Mutating a nanobody against a PaaX family regulator

The target is a PaaX family transcriptional regulator C-terminal domain-containing protein from Actinomycetes.

Target sequence: MQAGQARRVDPAGSAGEERDLIAQAWDLAAIRPLFTDFVERFAGLDPATDEDAFVARLRMVHAWRLVFDRDPRLPVEFLPPDWPGTAATDLFIDNWLTWYEAADRWWRGLCAG

Starting nanobody, numbered sequentially like the target: QVQLVESGGGLVQAGGSLRLSCAASGSTLSFYSTGWYRQAPGKERELVAAINTKGSIEYADSVKGRFTISRDNAKNTVYLQMNSLKPEDTAVYYCNFNIRKRKLLTGRSSGYWGKGTPVTVSS

Co-folded model of the target and the binder:
């Protein structure tokens, strides 16, 4: 990878050059589907029972750890503007909170019984 | 952090047209179900139009055939084209982004709302 010798000619373009270099180094095309698949898999879930909510939270946490291990953890200005990280995080948090009461009820029922 | 900014509202005569825009920053709108709501003085906020991540569109019966929702992923912007406006369309219009795919429009905590853009239709 040759440093293109950015010549201070276009400050608005320098972020684009950095994004190109990052995309090459991190293989972002291979990483992106991990995040978009996470969103597709869990955005459509609407658990019907307390047990289903408990299981869904466990499966989502497991899947999230696998996605998180591949997350570049770069500042957002260095990622493509359509990078799915914020959406995946929004979904994880929303599902976690939405399913919490039902999952907690199921867990407490197991522990009492 | 996701922020939504509505624009394009204003005063217009009945029969006229307006185009509302909702520009998103902090995330990409294509990952969210997006929609427009409106609230007239003394009324509850009501659905106007929504488009989900797969492109399916829903309109309130009162605006079908007159309003068109669309999005431009490159500009991270959702639009509401409002034609044949009536005084009953007078309201503050809000855009909403929601991550949940099954519920096209919801008041869930992950939803983002703009501050609104007022539309007044004079007779």
């Amino acid at each position: 990878m040759q440093a293109g010798q950015a010549r201070r000619v276009d400050p608005a373009g320098s972020a684009g050059e950095e994004r190109d270099l990052i995309a090459q180094a991190w293989d972002l095309a291979a990483i992106r589907p991990l995040f978009t698949d996470f969103v597709e898999r869990f955005a459509g879930l609407d658990p019907a029972t307390d047990e289903d909510a408990f299981v869904a939270r466990l499966r989502m946490v497991h899947a999230w750890r696998l996605v998180f291990d591949r997350d570049p953890r770069l500042p957002v200005e260095f990622l493509p503007p359509d990078w799915p990280g914020t959406a995946a995080t929004d979904l994880f948090i929303d599902n976690w909170l939405t399913w919490y009461e039902a999952a907690d009820r199921w867990w407490r029922g197991l522990c009492a019984g | 952090q996701v922020q939504l900014v509505e624009s394009g509202g204003g005063l217009v005569q009945a029969g006229g047209s307006l185009r509302l825009s909702c520009a998103a920053s902090g995330s990409t709108l294509s990952f969210y179900s997006t929609g427009w709501y409106r609230q007239a003085p003394g009324k509850e906020r009501e659905l106007v139009a929504a488009i989900n991540t797969k492109g399916s569109i829903e309109y309130a019966d009162s605006v079908k055939g007159r309003f068109t929702i669309s999005r431009d992923n490159a500009k991270n912007t959702v639009y509401l084209q409002m034609n044949s406006l009536k005084p009953e369309d007078t309201a503050v219009y809000y855009c909403n982004f929601n991550i949940r795919k099954r519920k096209l429009l919801t008041g869930r905590s992950s939803g983002y709302w703009g501050k609104g853009t007022p539309v007044t239709v004079s007779s």

Nothing here has been measured: every structure and outcome is a prediction.

The first candidate carries K54L and R100V, and its predicted affinity declines. In the starting design, our reference for now, the binder's R100 in CDR3 forms a salt bridge with target D94 and a hydrogen bond to the backbone of target L45. Valine can do neither, and the variant finds no reliable pose. K54 in CDR2 has no stable contact to lose, so I suspect the arginine.

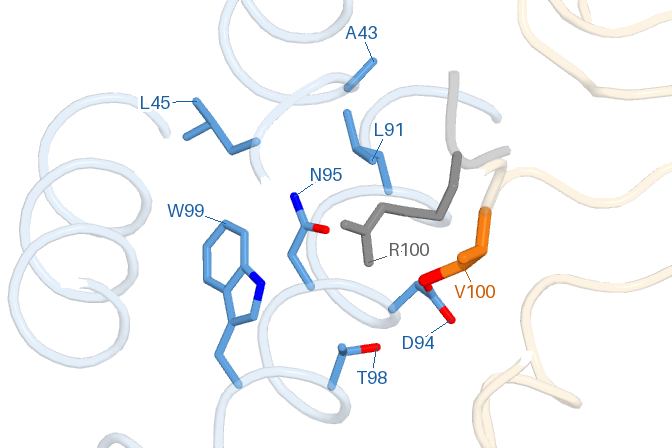
R100V near target L45 and D94, with the old side chain gray, the new one orange and target residues blue. These views use one predicted model apiece and draw its polar contacts as dashes; the description keeps to bonds found in a majority of the models.

In silico, T28S with S109P should raise affinity. In CDR1, serine rests against target D82 just as threonine did. In CDR3, proline gives up a glancing contact with target D94, and the binder's K101 stops packing against target A43. These contacts don't explain the gain, though proline may stiffen the loop usefully. Both mutations enter the reference.

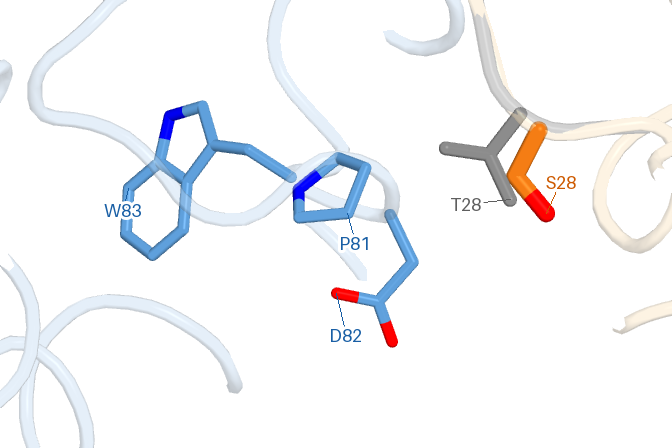
T28S beside target P81, D82 and W83.

In simulations, the S28T and F31S variant is predicted to bind far less favorably than the reference, with no dependable pose. The binder's F31 in CDR1 lies across target D82, W83, P84 and A87, a surface serine is too small to cover. Since the starting design docks with threonine at 28, losing the ring is the likelier cause.

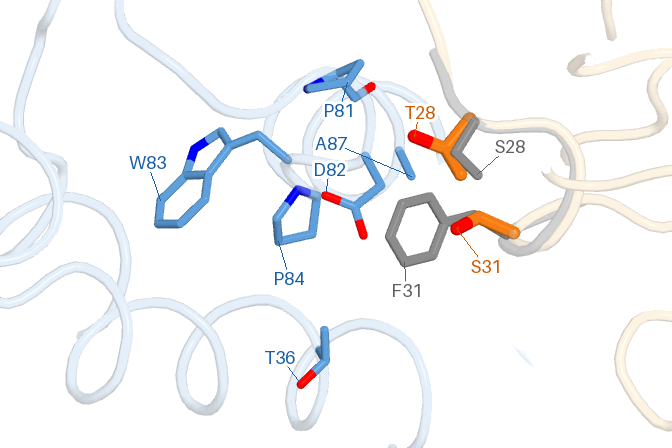
F31S and S28T laid onto the earlier pose, near target D82, W83, P84 and A87.

With F31Y and I99V, predicted affinity holds steady, and the reference stays. Tyrosine keeps the ring against target D82, P84 and A87, giving up W83 but hydrogen bonding to the D82 backbone. In CDR3, I99 lies along the target helix at A87, D90, L91 and D94, and the shorter valine no longer reaches D94. A gain and a loss may be cancelling.

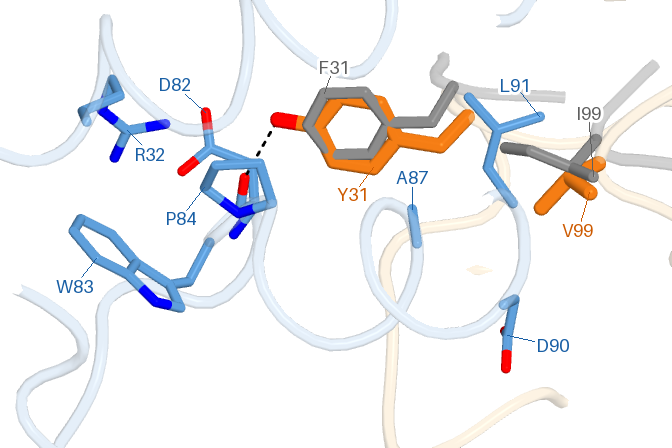
F31Y and I99V with target D82, P84, A87, D90 and L91.

S27Y together with R102L should lower affinity in silico. The binder's S27 in CDR1 sits against target T86, whereas tyrosine only grazes it, perhaps because the ring is too bulky to settle there. Position 102 in CDR3 has no lasting contact either way, although the mutation does remove a positive charge near an acidic surface.

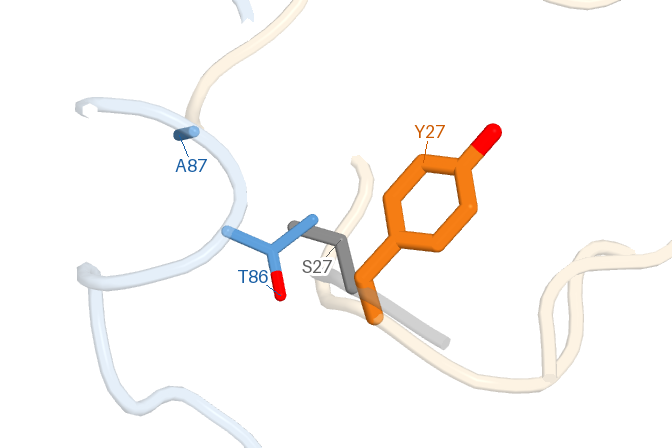
S27Y beside target T86 and A87.

The R102F and Y112N variant is predicted to bind less favorably than the reference. The binder's Y112, at the end of CDR3, packs against target D90 and hydrogen bonds to it. Asparagine loses both interactions, presumably for lack of reach. F102 engages nothing, and new packing between the binder's R100 and target T98 evidently fails to compensate.

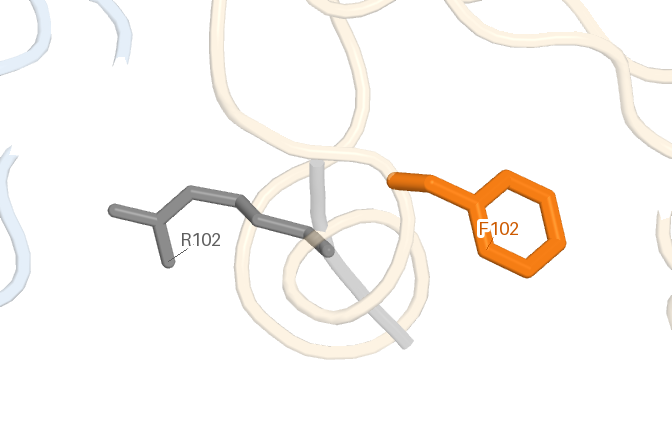
R102F with the old binder laid onto the new pose and no target residue close enough to draw.

For S110R with Y112W, the computed affinity is essentially unchanged. Tryptophan preserves the packing and hydrogen bond to target D90, as a large ring with a donor can. Where S110 in CDR3 only brushed target D94, arginine makes a salt bridge with it and hydrogen bonds to its backbone and to target T98. The cost of ordering and desolvating a long side chain may offset those additions. Neither mutation is kept.

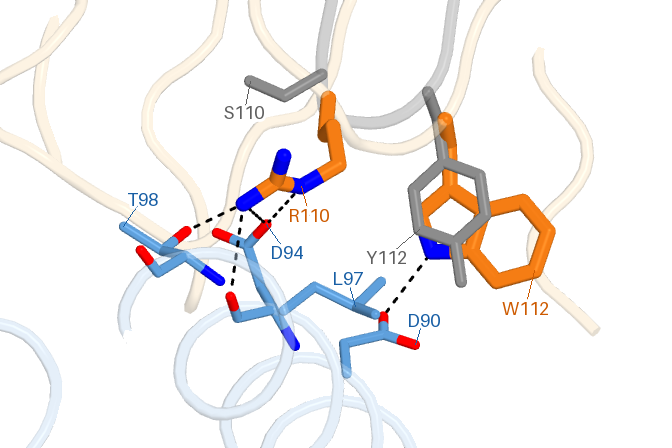
S110R and Y112W with target D90, D94, L97 and T98.

Y32W plus I99M is expected to lower affinity sharply, and no convincing pose emerges. The binder's Y32 in CDR1 packs on target A87 and hydrogen bonds to D90, and I99 touches the same residues. Tryptophan removes the hydroxyl and adds bulk, while methionine replaces a compact branch with a flexible chain. Either could spoil this shared patch.

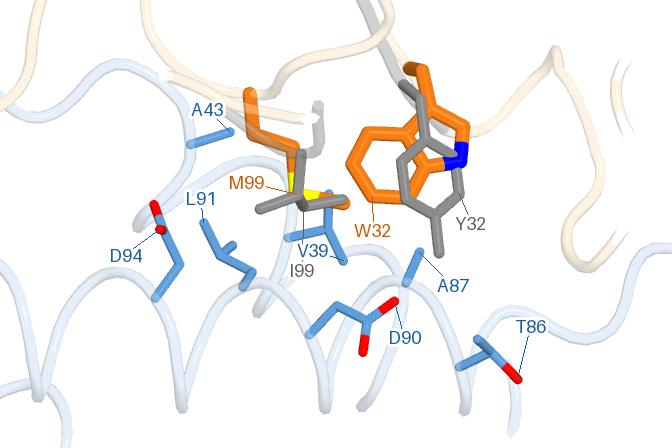
I99M and Y32W near target A87, D90, L91 and D94.

In simulations, the candidate with R102H and Y112R is predicted to bind less favorably than the reference. R112 forms a salt bridge with target D90, but the tyrosine's packing is gone, and the binder's I99 loses its own contact with D90. H102 merely skims target A43. My reading is that charge pairing alone does not replace a ring here.

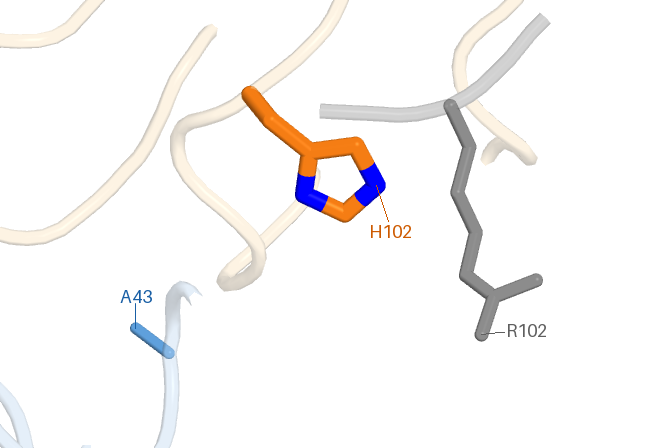
R102H near target A43, with the old binder laid onto the new pose.

With S110D and Y112D, predicted affinity falls steeply and the pose becomes unreliable. These binder positions face target D94 and D90, respectively, so each mutation sets a carboxylate opposite another. Repulsion, on top of losing the Y112 ring and hydrogen bond, is the natural explanation.

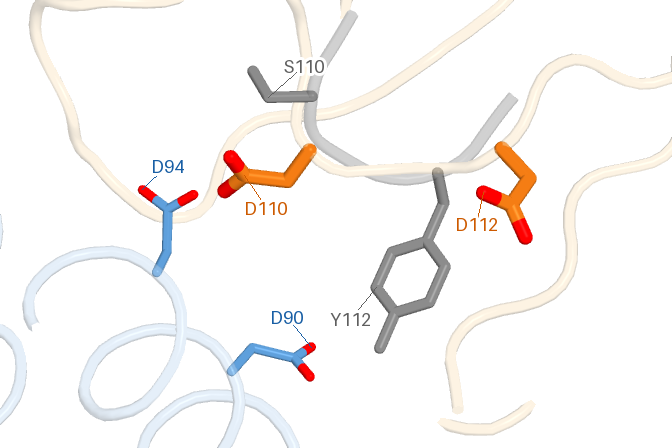
Y112D and S110D laid onto the earlier pose, near target D90 and D94.

S28V with Y112N should also lower affinity greatly in silico, leaving no trustworthy pose. We have seen N112 lose target D90 while the complex still holds together. The further damage may come from valine, which puts a branched hydrophobic group against target D82, where serine and threonine both offer a hydroxyl.

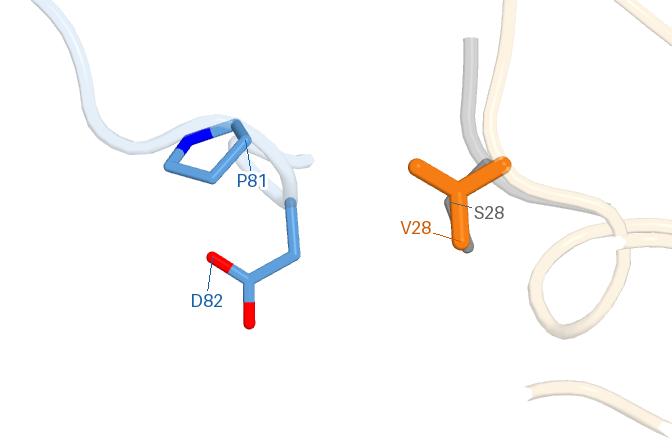
S28V beside target P81 and D82.

A variant combining F31Y, R108Y and S110N is expected to bind more favorably than the reference. Y31 again hydrogen bonds to the backbone of target D82 while covering P84 and A87. In CDR3, Y108 packs against target L97 and T98, where arginine had no stable contact, and N110 drifts clear of target D94. The binder's Y32 also gains packing on target D90. The tyrosines plausibly help, but the mutations can't be separated, and all three join the reference.

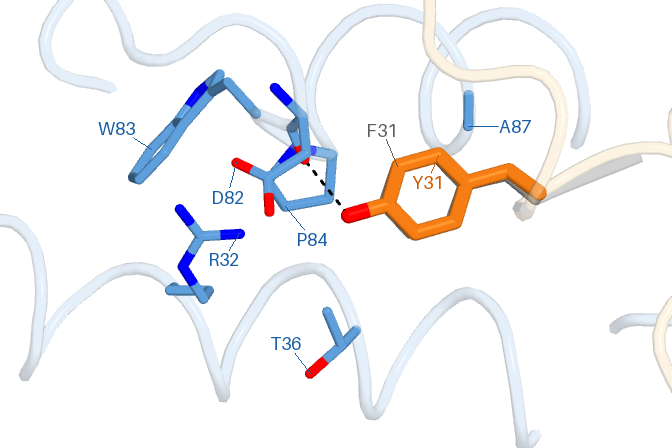
F31Y with target D82, W83, P84 and A87.

For G26D, I99G and Y112G together, computed affinity drops heavily, and the binder has no credible pose. The glycines strip away the side chains that cover the target helix from A87 to D94, and probably loosen CDR3. In CDR1, G26 hydrogen bonds through its backbone to target T86, a geometry aspartate might disturb.

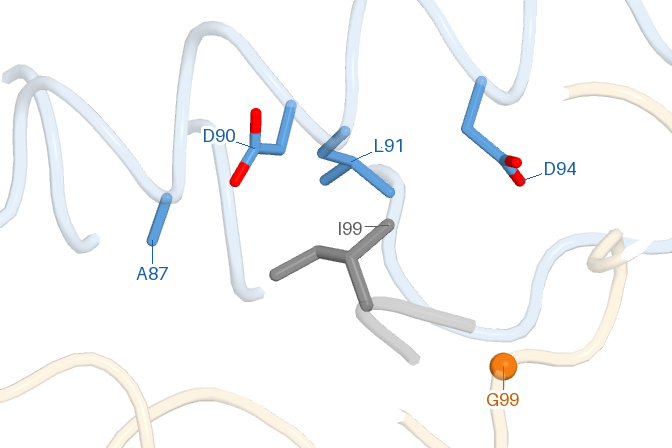
I99G laid onto the earlier pose, near target A87, D90, L91 and D94.

In silico, I99P with R102T should lower affinity. Proline still touches target D90, L91 and D94 but loses A87, and the binder's G26 loses its hydrogen bond to target T86. Position 102 remains out of contact. Proline's short ring and constrained backbone may seat the binder less well at that end of the helix.

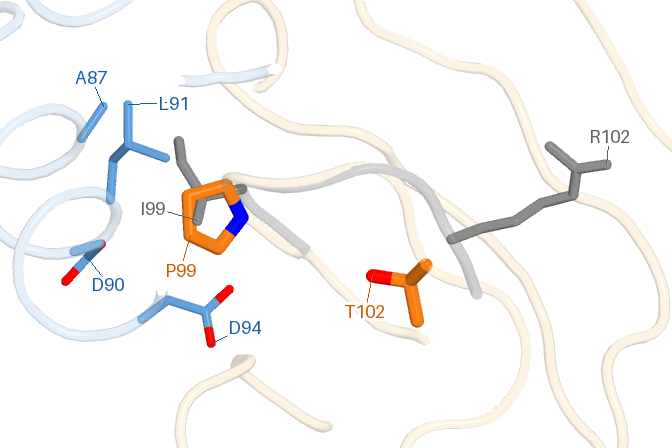
I99P and R102T with target A87, D90, L91 and D94.

The Y31G and I99F variant is predicted to bind far less favorably than the reference, and it docks differently. G31 has left the target's D82, P84 and A87 patch and only brushes G44 and D46. F99 keeps target A87 but trades D90, L91 and D94 for V39 and A43. Removing one anchor while enlarging another seems to undo the fit.

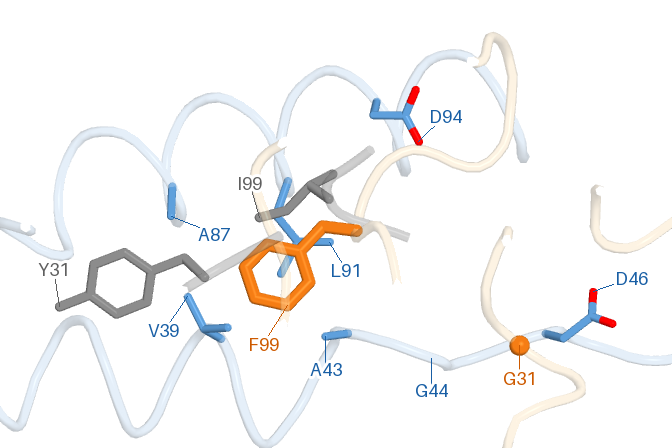
I99F and Y31G with target V39, A43, G44, D46 and A87.

With K101W and R102T, predicted affinity improves. Neither CDR3 position holds a stable contact before or after, but the binder's neighboring K103 gains a salt bridge with target D94 and a hydrogen bond to target T98. The effect looks indirect, perhaps a rearrangement of the loop that presents the lysine to the helix. Both mutations go into the reference.

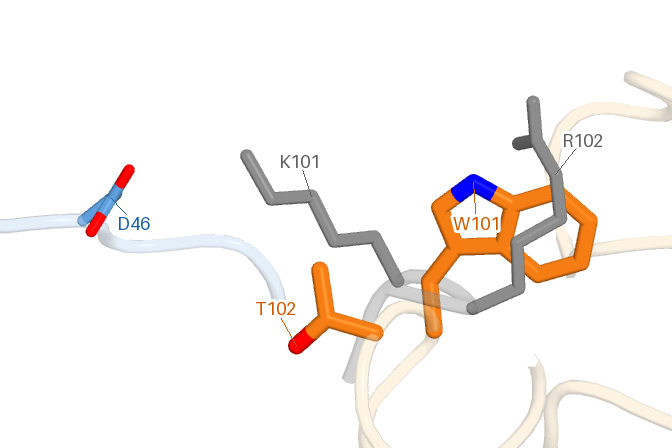
R102T and K101W near target D46.

I99P paired with G111A is expected to lower affinity. As before, P99 misses target A87 and the binder's G26 loses target T86. A111 in CDR3 gains only a slight touch on target D94, while K103 lets go of both target D94 and T98. Other binder contacts appear, K54 pairing with target E40, Y31 packing on target D82 and R100 on target N95, but apparently they don't repay the losses.

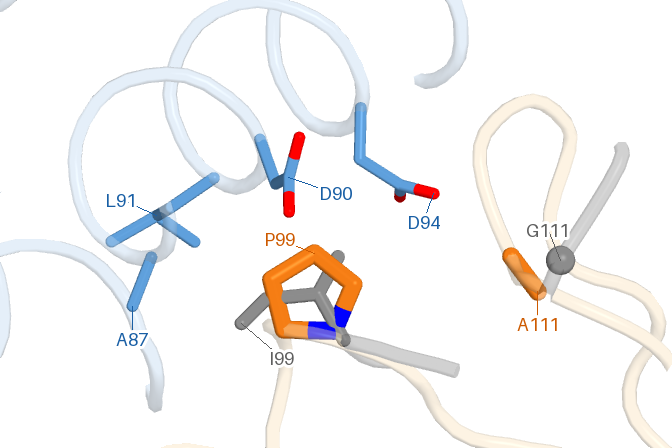
I99P and G111A with target A87, D90, L91 and D94.

In simulations of the complex, the I99P and Y108G variant is predicted to bind less favorably than the reference. Y108 has no persistent contact in the current reference, and glycine just grazes target D94. Proline again loses target A87, and the binder's R100 and K103 both lose their salt bridges to target D94, with R100 also losing its packing on target T98. The binder's K54 and W101 pick up target E40, and W101 makes a backbone hydrogen bond with target A43, yet these seem a poor exchange for the grip on the helix.

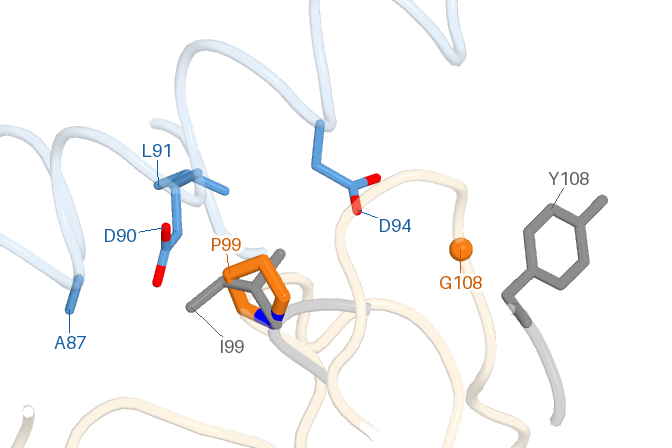
I99P and Y108G with target A87, D90, L91 and D94.

For Y31F, N98D and K103G, predicted affinity declines markedly. F31 packs well, on target D82, W83, P84 and A87, so I would look to CDR3. There the binder's previously uninvolved position 98 brings a negative charge close to target D94, just as G103 removes a salt bridge to D94 and a hydrogen bond to target T98. The binder's R100 also loses its hydrogen bond to target N95. New contacts from N110 to target D94 and from W101 to target A43 do not rescue it.

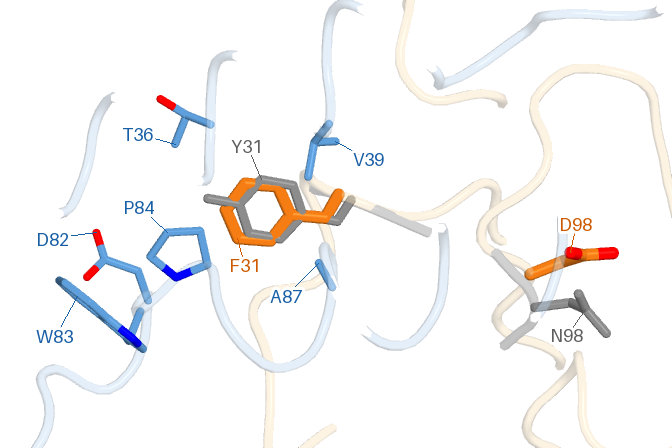
Y31F and N98D with target D82, W83, P84 and A87 among the residues drawn.

The best design is therefore the reference carrying T28S, F31Y, K101W, R102T, R108Y, S109P and S110N. It has a confidently modelled interface and is predicted to bind far better than the starting nanobody.

Final sequence: QVQLVESGGGLVQAGGSLRLSCAASGSSLSYYSTGWYRQAPGKERELVAAINTKGSIEYADSVKGRFTISRDNAKNTVYLQMNSLKPEDTAVYYCNFNIRWTKLLTGYPNGYWGKGTPVTVSS

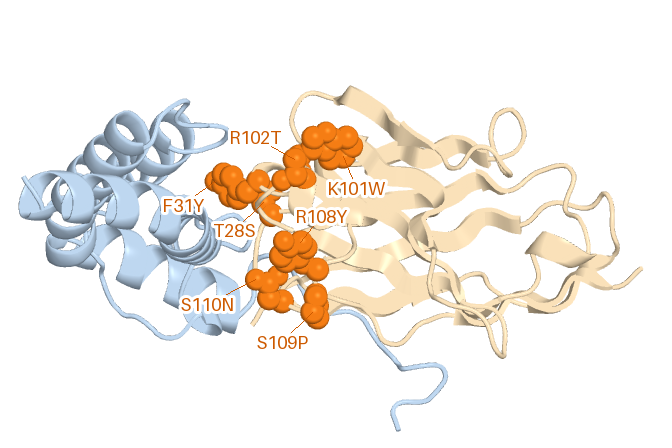
The whole final complex, with the target pale blue, the binder pale orange and side chains that differ from the start as orange spheres.

The predictions favor a binder that covers the target helix from T86 to T98 and the adjoining patch at D82 and P84. In CDR1, that means an aromatic ring at 31 over target P84 and A87, tyrosine at 32 to hydrogen bond with target D90, and small residues at 26 to 28, glycine and serines in the best design, against target T86 and D82. In CDR3, position 99 suits a compact, branched hydrophobe, with isoleucine spanning target A87, D90, L91 and D94. R100 and K103 supply positive charge for target D94 and hydrogen bonds to target T98, while 112 suits a ring with a hydrogen bond donor, tyrosine or tryptophan, for target D90. Positions 101, 102 and 108 to 110 have room for change and may act mainly through loop shape.

Because the mutations come in groups, these individual preferences remain inferences. The computed results argue against acidic side chains facing target D90 or D94, against shrinking binder positions 31 or 112, against proline, glycine or longer side chains at 99, and against giving up the salt bridges to target D94 for contacts around target E40 and A43.